Designing an antibody against a YopX domain protein

The target is a YopX protein domain-containing protein from Bacillales.

Target sequence: MKNIKILKKGHVLENGSLFDETFGYGGDEYDSFIVQYDQEGTEHLFTGIIYDCYENGNLASYYVVKDGIKHGEMVQYYLNGQVKEIKYLNNNLLEGPQKE

Starting antibody Fv, numbered sequentially along each chain: VH: DVQLQESGPSLVKPSQTLSLTCSVTGDSSTIRALSWIRKFPGNRLEYMGYVRYKGDTFYNPSLKSRISITRDTSKNQYYLDLNSVTTEDTATYYCANKQLNYWGQGTLVTVSA VL: DIVLTQSPATLSVTPGNSVSLSCRASQSVRDNVHWYQQKSHESPRLLIKAAFSLHSGIPSRFSGSGSGTDFTLSINSVETEDFGMYFCQQNFNKESTFGGGTKLEIK

Co-folded model of the target and the binder:
């Protein structure tokens, strides 16, 4: 039923970014966006692919970000490289605390 | 790699100002903003606030009348001042980057008469 | 204030078994929940970023899940070095808060 296209691992590793110390959370009064710092320390909303790796270097996960918000596929892998889980995210900015 | 190290007094009297220094060594360009966190007896963690490299700050509202976080970029040092301490401020104090993936070793500060 | 409630407060386990630790937020924090381990006399160590992303260098037996208000840290086949305190933390807002912690101890 779900024929979800995912990026090839080689594409992710070559064109994506590891979430390293140049990345963080910020961009508004709630620090709710994924940002990247420039040389001057200014925050910029990130658009692109972010990935993480296992200690042995194998791809552990990747996700797509648009304007600082996760938007698109999010893929997790087992250590052996097989796909563990694929999700689609639409993490729109919330208007603030949830009402009860 | 980057290393963070807290320093300052281990004992402070009530009503005094607690002053701590976080020294950054190694690849200091890794630190774009520095946070202070404290751990109370009983294992409760409290995020105190941060200062960005450019000098802008955020302070936890529970502390905002008492807290100041500053830095000296020429020394790669960051400072915590907490005014008018009480015994309730006894805690282990940590500095960490804003992402909280680099932490200092922590320093225990006891507030006691 | 966004309150994070961790449960159980203490979890006793025989090494080799698997466990799950719960963190519940008082309001939606999307996926802005992070997990830390703290062993005795050590600083906190980041394990999981943004609900599910394994931090670099963390063993693959750790995994995270959840979004909104309910979050889980799972440890598959607990090892003796895994005993200690586990904290969740939200950074959905700048006030940022930590959960009360779960102590993982040998059964």
């Amino acid at each position: 039923m779900k024929n979800i296209k995912i990026l090839k691992k080689g594409h992710v590793l070559e064109n994506g970014s590891l979430f390293d110390e140049t990345f963080g959370y910020g961009g508004d009064e709630y620090d709710s966006f994924i940002v990247q710092y420039d040389q001057e320390g200014t925050e910029h909303l990130f658009t692109g692919i972010i990935y993480d790796c296992y200690e042995n270097g194998n791809l552990a996960s990747y996700y797509v970000v648009k304007d600082g918000i996760k938007h698109g596929e999010m893929v997790q892998y087992y250590l052996n490289g097989q796909v563990k889980e694929i999700k689609y995210l639409n993490n729109n900015l919330l208007e603030g605390p949830q009402k009860e | 790699d980057v290393q963070l190290q807290e320093s300052g007094p281990s004992l402070v009297k009530p009503s005094q100002t607690l002053s701590l220094t976080c020294s950054v060594t190694g690849d200091s360009s890794t630190i774009r903003a520095l946070s202070w966190i404290r751990k109370f007896p009983g294992n409760r963690l409290e995020y105190m606030g941060y200062v960005r490299y450019k000098g802008d700050t955020f302070y936890n509202p529970s502390l905002k009348s008492r807290i100041s976080i500053t830095r000296d970029t020429s020394k790669n040092q960051y400072y915590l001042d907490l005014n008018s301490v009480t015994t309730e401020d006894t805690a282990t104090y940590y500095c960490a980057n804003k992402q909280l993936n680099y932490w200092g070793q922590g320093t225990l500060v006891t507030v006691s008469a | 204030d966004i309150v994070l409630t961790q449960s159980p407060a203490t979890l006793s386990v025989t090494p080799g078994n698997s466990v799950s630790l719960s963190c519940r937020a008082s309001q939606s924090v999307r996926d802005n929940v992070h997990w830390y381990q703290q062993k005795s006399h050590e600083s906190p160590r980041l394990l999981i970023k943004a609900a599910f992303s394994l931090h670099s260098g963390i063993p693959s037996r750790f995994s995270g899940s959840g979004s909104g208000t309910d979050f889980t840290l799972s440890i598959n086949s607990v090892e003796t070095e895994d005993f200690g305190m586990y904290f969740c933390q939200q950074n959905f807002n700048k006030e940022s808060t930590f959960g009360g912690g779960t102590k993982l101890e040998i059964k």

Every structure and binding effect described here is a computed prediction, not a measurement.

How does pairing heavy-chain K54N with light-chain N93S affect recognition of the target?

Prediction: Recognition suffers badly against the starting design, our first reference. Heavy-chain K54, in CDR-H2, rests against target E40 and hydrogen-bonds to T42, while light-chain N93, in CDR-L3, lies against target Y30. Both replacements are shorter and may fall short of those partners, but the variant cannot be placed reliably, and neither swap can be singled out.

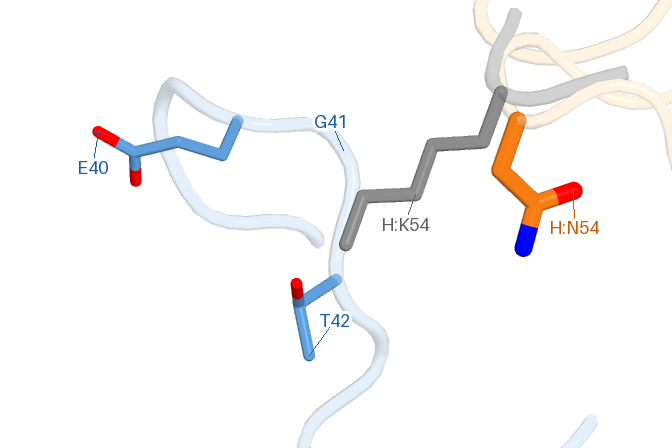
Heavy-chain K54N near target E40, G41 and T42, with the old side chain gray, the new one orange and target residues blue. Only one of the repeated predictions is pictured each time, with dashes for its possible hydrogen bonds; the discussion ignores those that don't recur across predictions.

Is binding enhanced by heavy-chain Y102S with light-chain F52R?

Prediction: No, it is greatly diminished. Heavy-chain Y102, in CDR-H3, only grazes target E21, but light-chain F52, in CDR-L2, sits against target M74. Methionine generally suits an aromatic neighbour better than a charged one. Losing either ring could matter, and the modelled complex is too uncertain to say which.

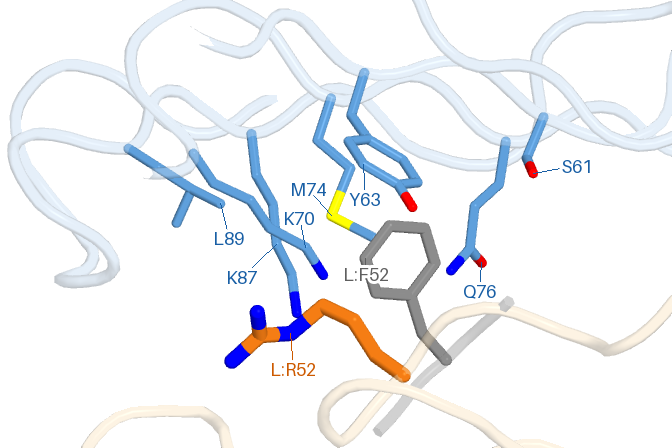
Light-chain F52R near target S61, Y63, M74 and Q76.

Is binding preserved, improved or reduced following light-chain F92N and K94H?

Prediction: Sharply reduced, with no dependable binding position. In CDR-L3, F92 brushes target Y30 and S32, and K94 runs along target E29, Y30 and D31. Histidine is shorter than lysine and mostly neutral, so it may suit this acidic loop less well, though the lost phenylalanine could also contribute.

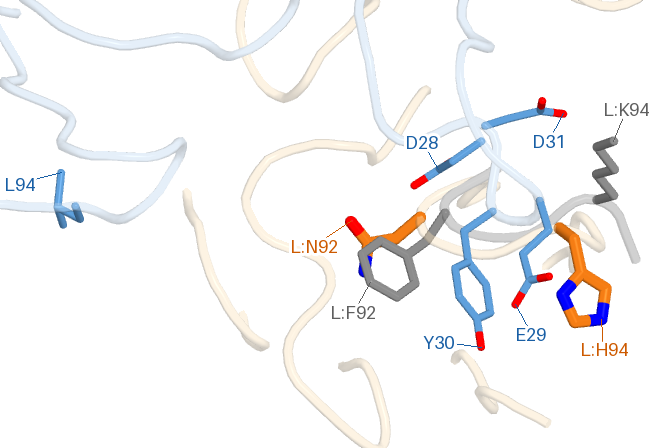
Light-chain F92N and K94H near target E29, Y30 and D31.

Does light-chain N91L leave affinity intact?

Prediction: No, affinity drops. This CDR-L3 asparagine nestles against target Y25, whereas leucine loses that contact and only skims target Y30. The position may need a compact polar side chain more than a greasy one.

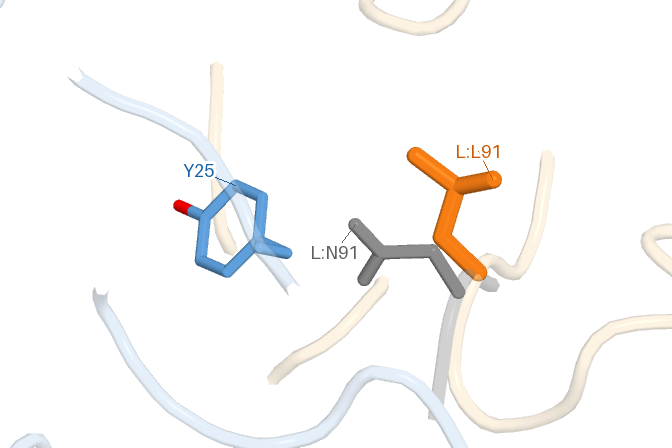
Light-chain N91L beside target Y25.

Do light-chain R30G and N93D make a better or a worse binder?

Prediction: A much worse binder, which the model cannot seat convincingly. R30, in CDR-L1, hydrogen-bonds to the backbone of target S32, and glycine has no side chain to do so. Aspartate at light-chain 93 also brings negative charge toward target Y30 and its acidic neighbours. Either could be costly.

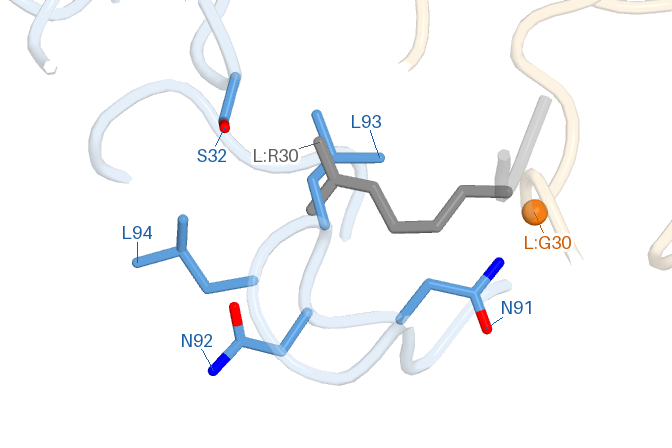
Light-chain R30G near target S32, N92 and L93.

What does light-chain S53H do to recognition?

Prediction: Recognition looks essentially the same. The CDR-L2 serine has only glancing contact with target D52 and Y63. Histidine reaches target Y63, K70 and M74 and hydrogen-bonds to K70, while light-chain S56 and G57 gain hydrogen bonds to the backbone of target C53. The contacts do not explain why this brings no benefit, and the reference keeps its serine.

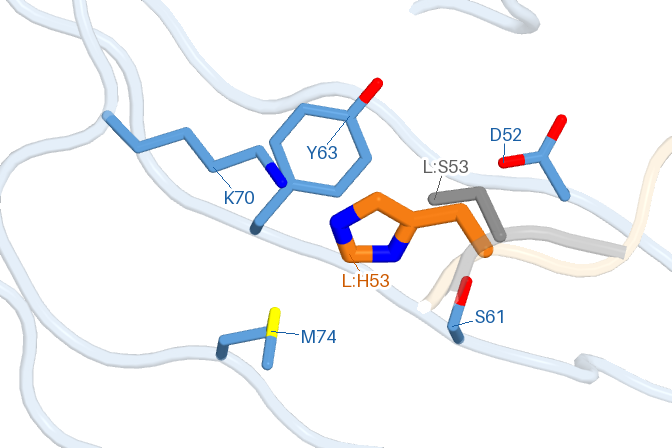
Light-chain S53H near target Y63, K70 and M74.

Is binding enhanced by the light-chain N91D variant?

Prediction: No, it is severely diminished, and the complex no longer takes a clear shape. Aspartate is about the size of the asparagine that lies against target Y25, so bulk is an unlikely cause. A negative charge may be unwelcome here, and leucine's result suggests that removing polarity is no answer either.

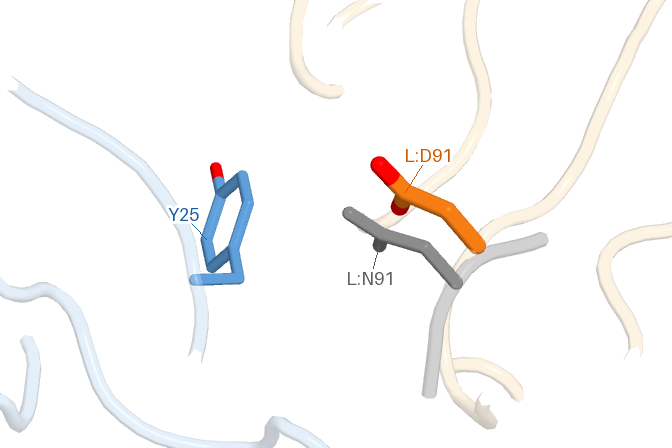
Light-chain N91D beside target Y25.

Is binding preserved, improved or reduced with light-chain D31M and S53Y?

Prediction: Greatly reduced. D31, in CDR-L1, forms a salt bridge with target K70 that methionine cannot make. Tyrosine puts a large ring where serine hardly meets the target, although histidine is tolerated there. The lost charge pair is a plausible cause, but there is no trustworthy structure to check.

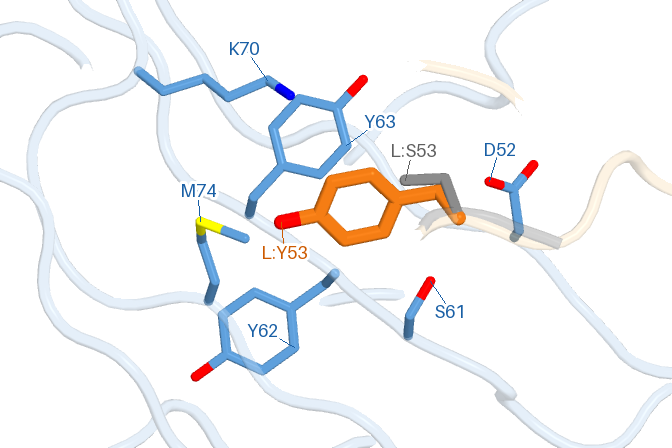
Light-chain S53Y near target D52, Y63 and K70.

Do light-chain S53A and L54I leave affinity intact?

Prediction: Affinity actually increases. In CDR-L2, alanine stays in faint contact with target D52 and brushes S61 instead of Y63, while isoleucine leans on target Y54 as leucine does. Elsewhere, heavy-chain R52 settles against target E43, heavy-chain Y53 against G41, and light-chain S60 against L79. The pair may subtly reseat the antibody, and this variant becomes the reference.

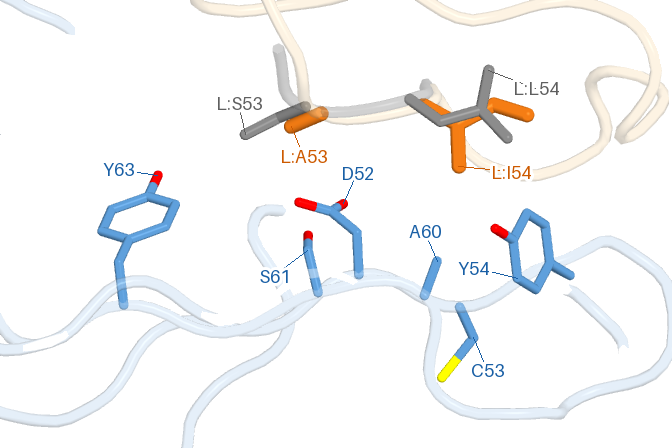
Light-chain S53A and L54I near target D52, Y54 and S61.

Does heavy-chain R32Y make a better or a worse binder?

Prediction: A better binder. The CDR-H1 arginine lies against target Y37 and hydrogen-bonds to the backbone of D38. Tyrosine gives up that bond but covers both target Y37 and G41, and heavy-chain K54 regains its bond to target T42. Heavy-chain R52 loses its close fit against target E43, and heavy-chain Y53 leaves E40 and G41. A flat ring seems to suit this patch enough to outweigh those losses, and the swap joins the reference.

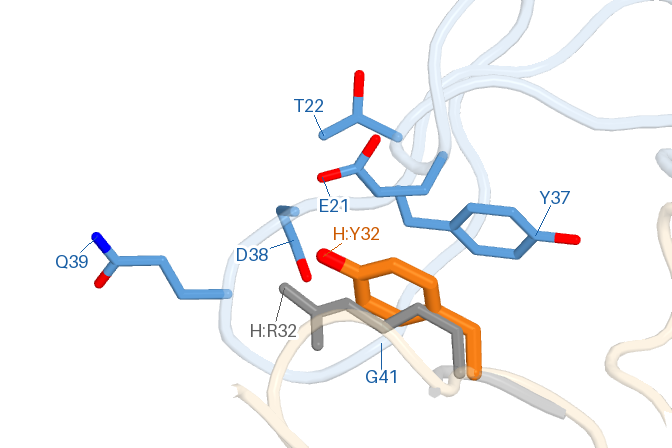
Heavy-chain R32Y near target Y37, D38 and G41.

How does heavy-chain K54N on its own affect recognition?

Prediction: Recognition is about the same, and the reference keeps lysine. Asparagine loses the hydrogen bond to target T42 and finds no lasting partner, so that bond appears dispensable. This casts suspicion on light-chain N93S in the first trial, although the surrounding design has since changed.

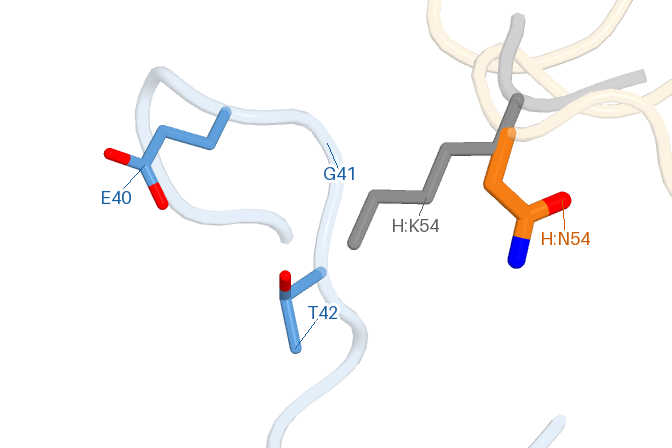
Heavy-chain K54N near target E40, G41 and T42.

Is binding enhanced by heavy-chain T30S?

Prediction: No, it is essentially unaltered. Both side chains rest against target E21 from CDR-H1, so threonine's extra methyl group seems to add little. The reference is unchanged.

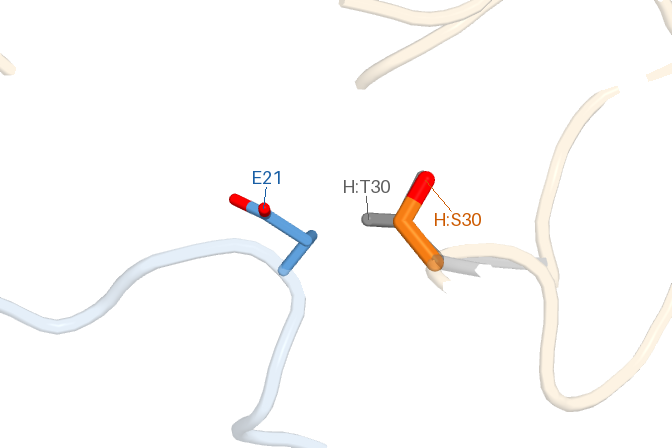
Heavy-chain T30S beside target E21.

Is binding preserved, improved or reduced following light-chain N91R?

Prediction: Reduced. In the current reference, the asparagine lightly touches target Y25, Y30 and D31, and arginine keeps only the slight contact with D31. Heavy-chain K98 gains a salt bridge to target E43 and light-chain F92 meets target P97, without making up the difference. With leucine, aspartate and arginine all faring worse, the position seems to want something small, polar and uncharged.

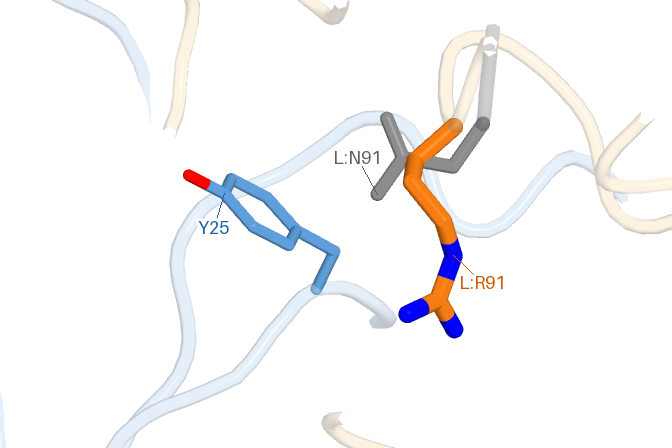
Light-chain N91R beside target Y25.

Do heavy-chain K98P and light-chain D31Y leave affinity intact?

Prediction: No, affinity drops steeply, and the binding position becomes uncertain. Heavy-chain K98, in CDR-H3, hydrogen-bonds to the backbone of target Y25 and pairs with target D31, while light-chain D31 pairs with target K70. Neither replacement can form a salt bridge, and proline may also distort the loop. Their separate costs are unknown.

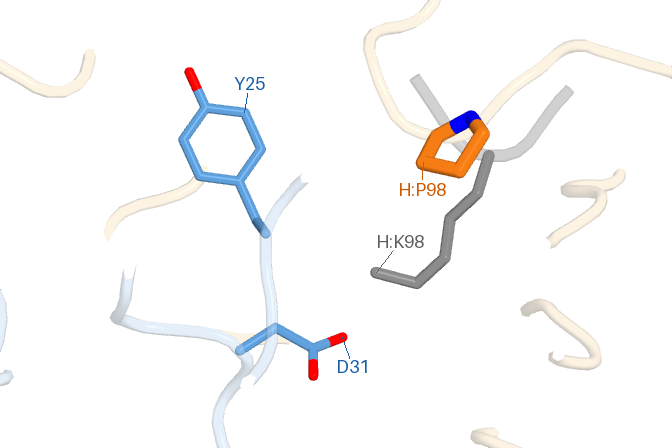
Heavy-chain K98P near target Y25 and D31.

Do heavy-chain N101F and light-chain R30N make a better or a worse binder?

Prediction: A much better binder, and the new reference. Heavy-chain N101, in CDR-H3, has no consistent partner, whereas phenylalanine lies across target F19, D20 and E21. Light-chain position 30 remains at the fringe, skimming target N92 and L93, and heavy-chain K54 now rests against target T42. The ring's new contact surface is an appealing explanation, but neither swap is tested alone.

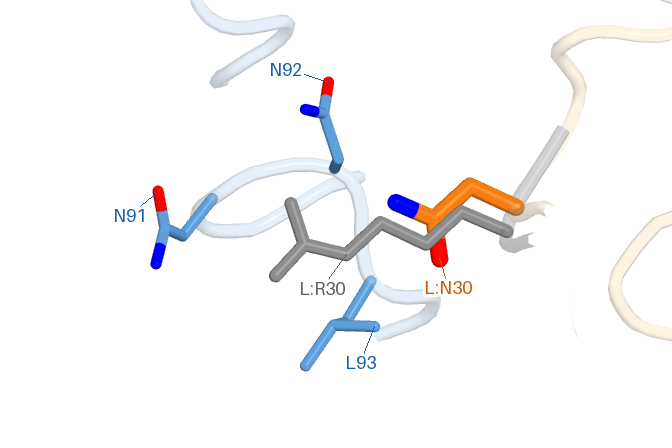
Light-chain R30N near target N91, N92 and L93.

The best design overall carries heavy-chain R32Y and N101F with light-chain R30N, S53A and L54I. It is predicted to bind far better than the start, with a confidently modelled interface.

Final sequence: VH: DVQLQESGPSLVKPSQTLSLTCSVTGDSSTIYALSWIRKFPGNRLEYMGYVRYKGDTFYNPSLKSRISITRDTSKNQYYLDLNSVTTEDTATYYCANKQLFYWGQGTLVTVSA VL: DIVLTQSPATLSVTPGNSVSLSCRASQSVNDNVHWYQQKSHESPRLLIKAAFAIHSGIPSRFSGSGSGTDFTLSINSVETEDFGMYFCQQNFNKESTFGGGTKLEIK

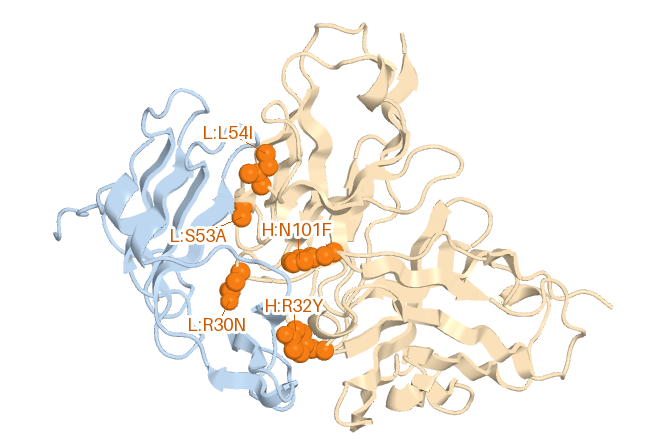
The final complex, with the target pale blue, the antibody pale orange and side chains that differ from the start as orange spheres.

For this target, the predictions favor aromatic and hydrophobic contacts backed by matched charges. Tyrosine at heavy-chain 32 covers target Y37 and G41, and phenylalanine at heavy-chain 101 covers target F19 to E21. Light-chain F52 lies on target S61, Y63, M74 and Q76, while light-chain I54 meets target Y54, with a small alanine between them at position 53.

The favored design meets the acidic target D31 and E43 with heavy-chain R52, with heavy-chain K98 also on D31 and light-chain K94 along the same loop. Light-chain K49 pairs with target D52, and light-chain D31 with target K70. Heavy-chain Q99 hydrogen-bonds to the backbone of target E21 and F23, and heavy-chain Y102 also bonds to E21.

Heavy-chain 30 tolerates serine and heavy-chain 54 asparagine, but the predictions favor leaving light-chain N91 alone. They also caution against replacing heavy-chain K98 or Y102, or light-chain D31, F52, F92, N93 or K94, though that evidence comes only from paired swaps.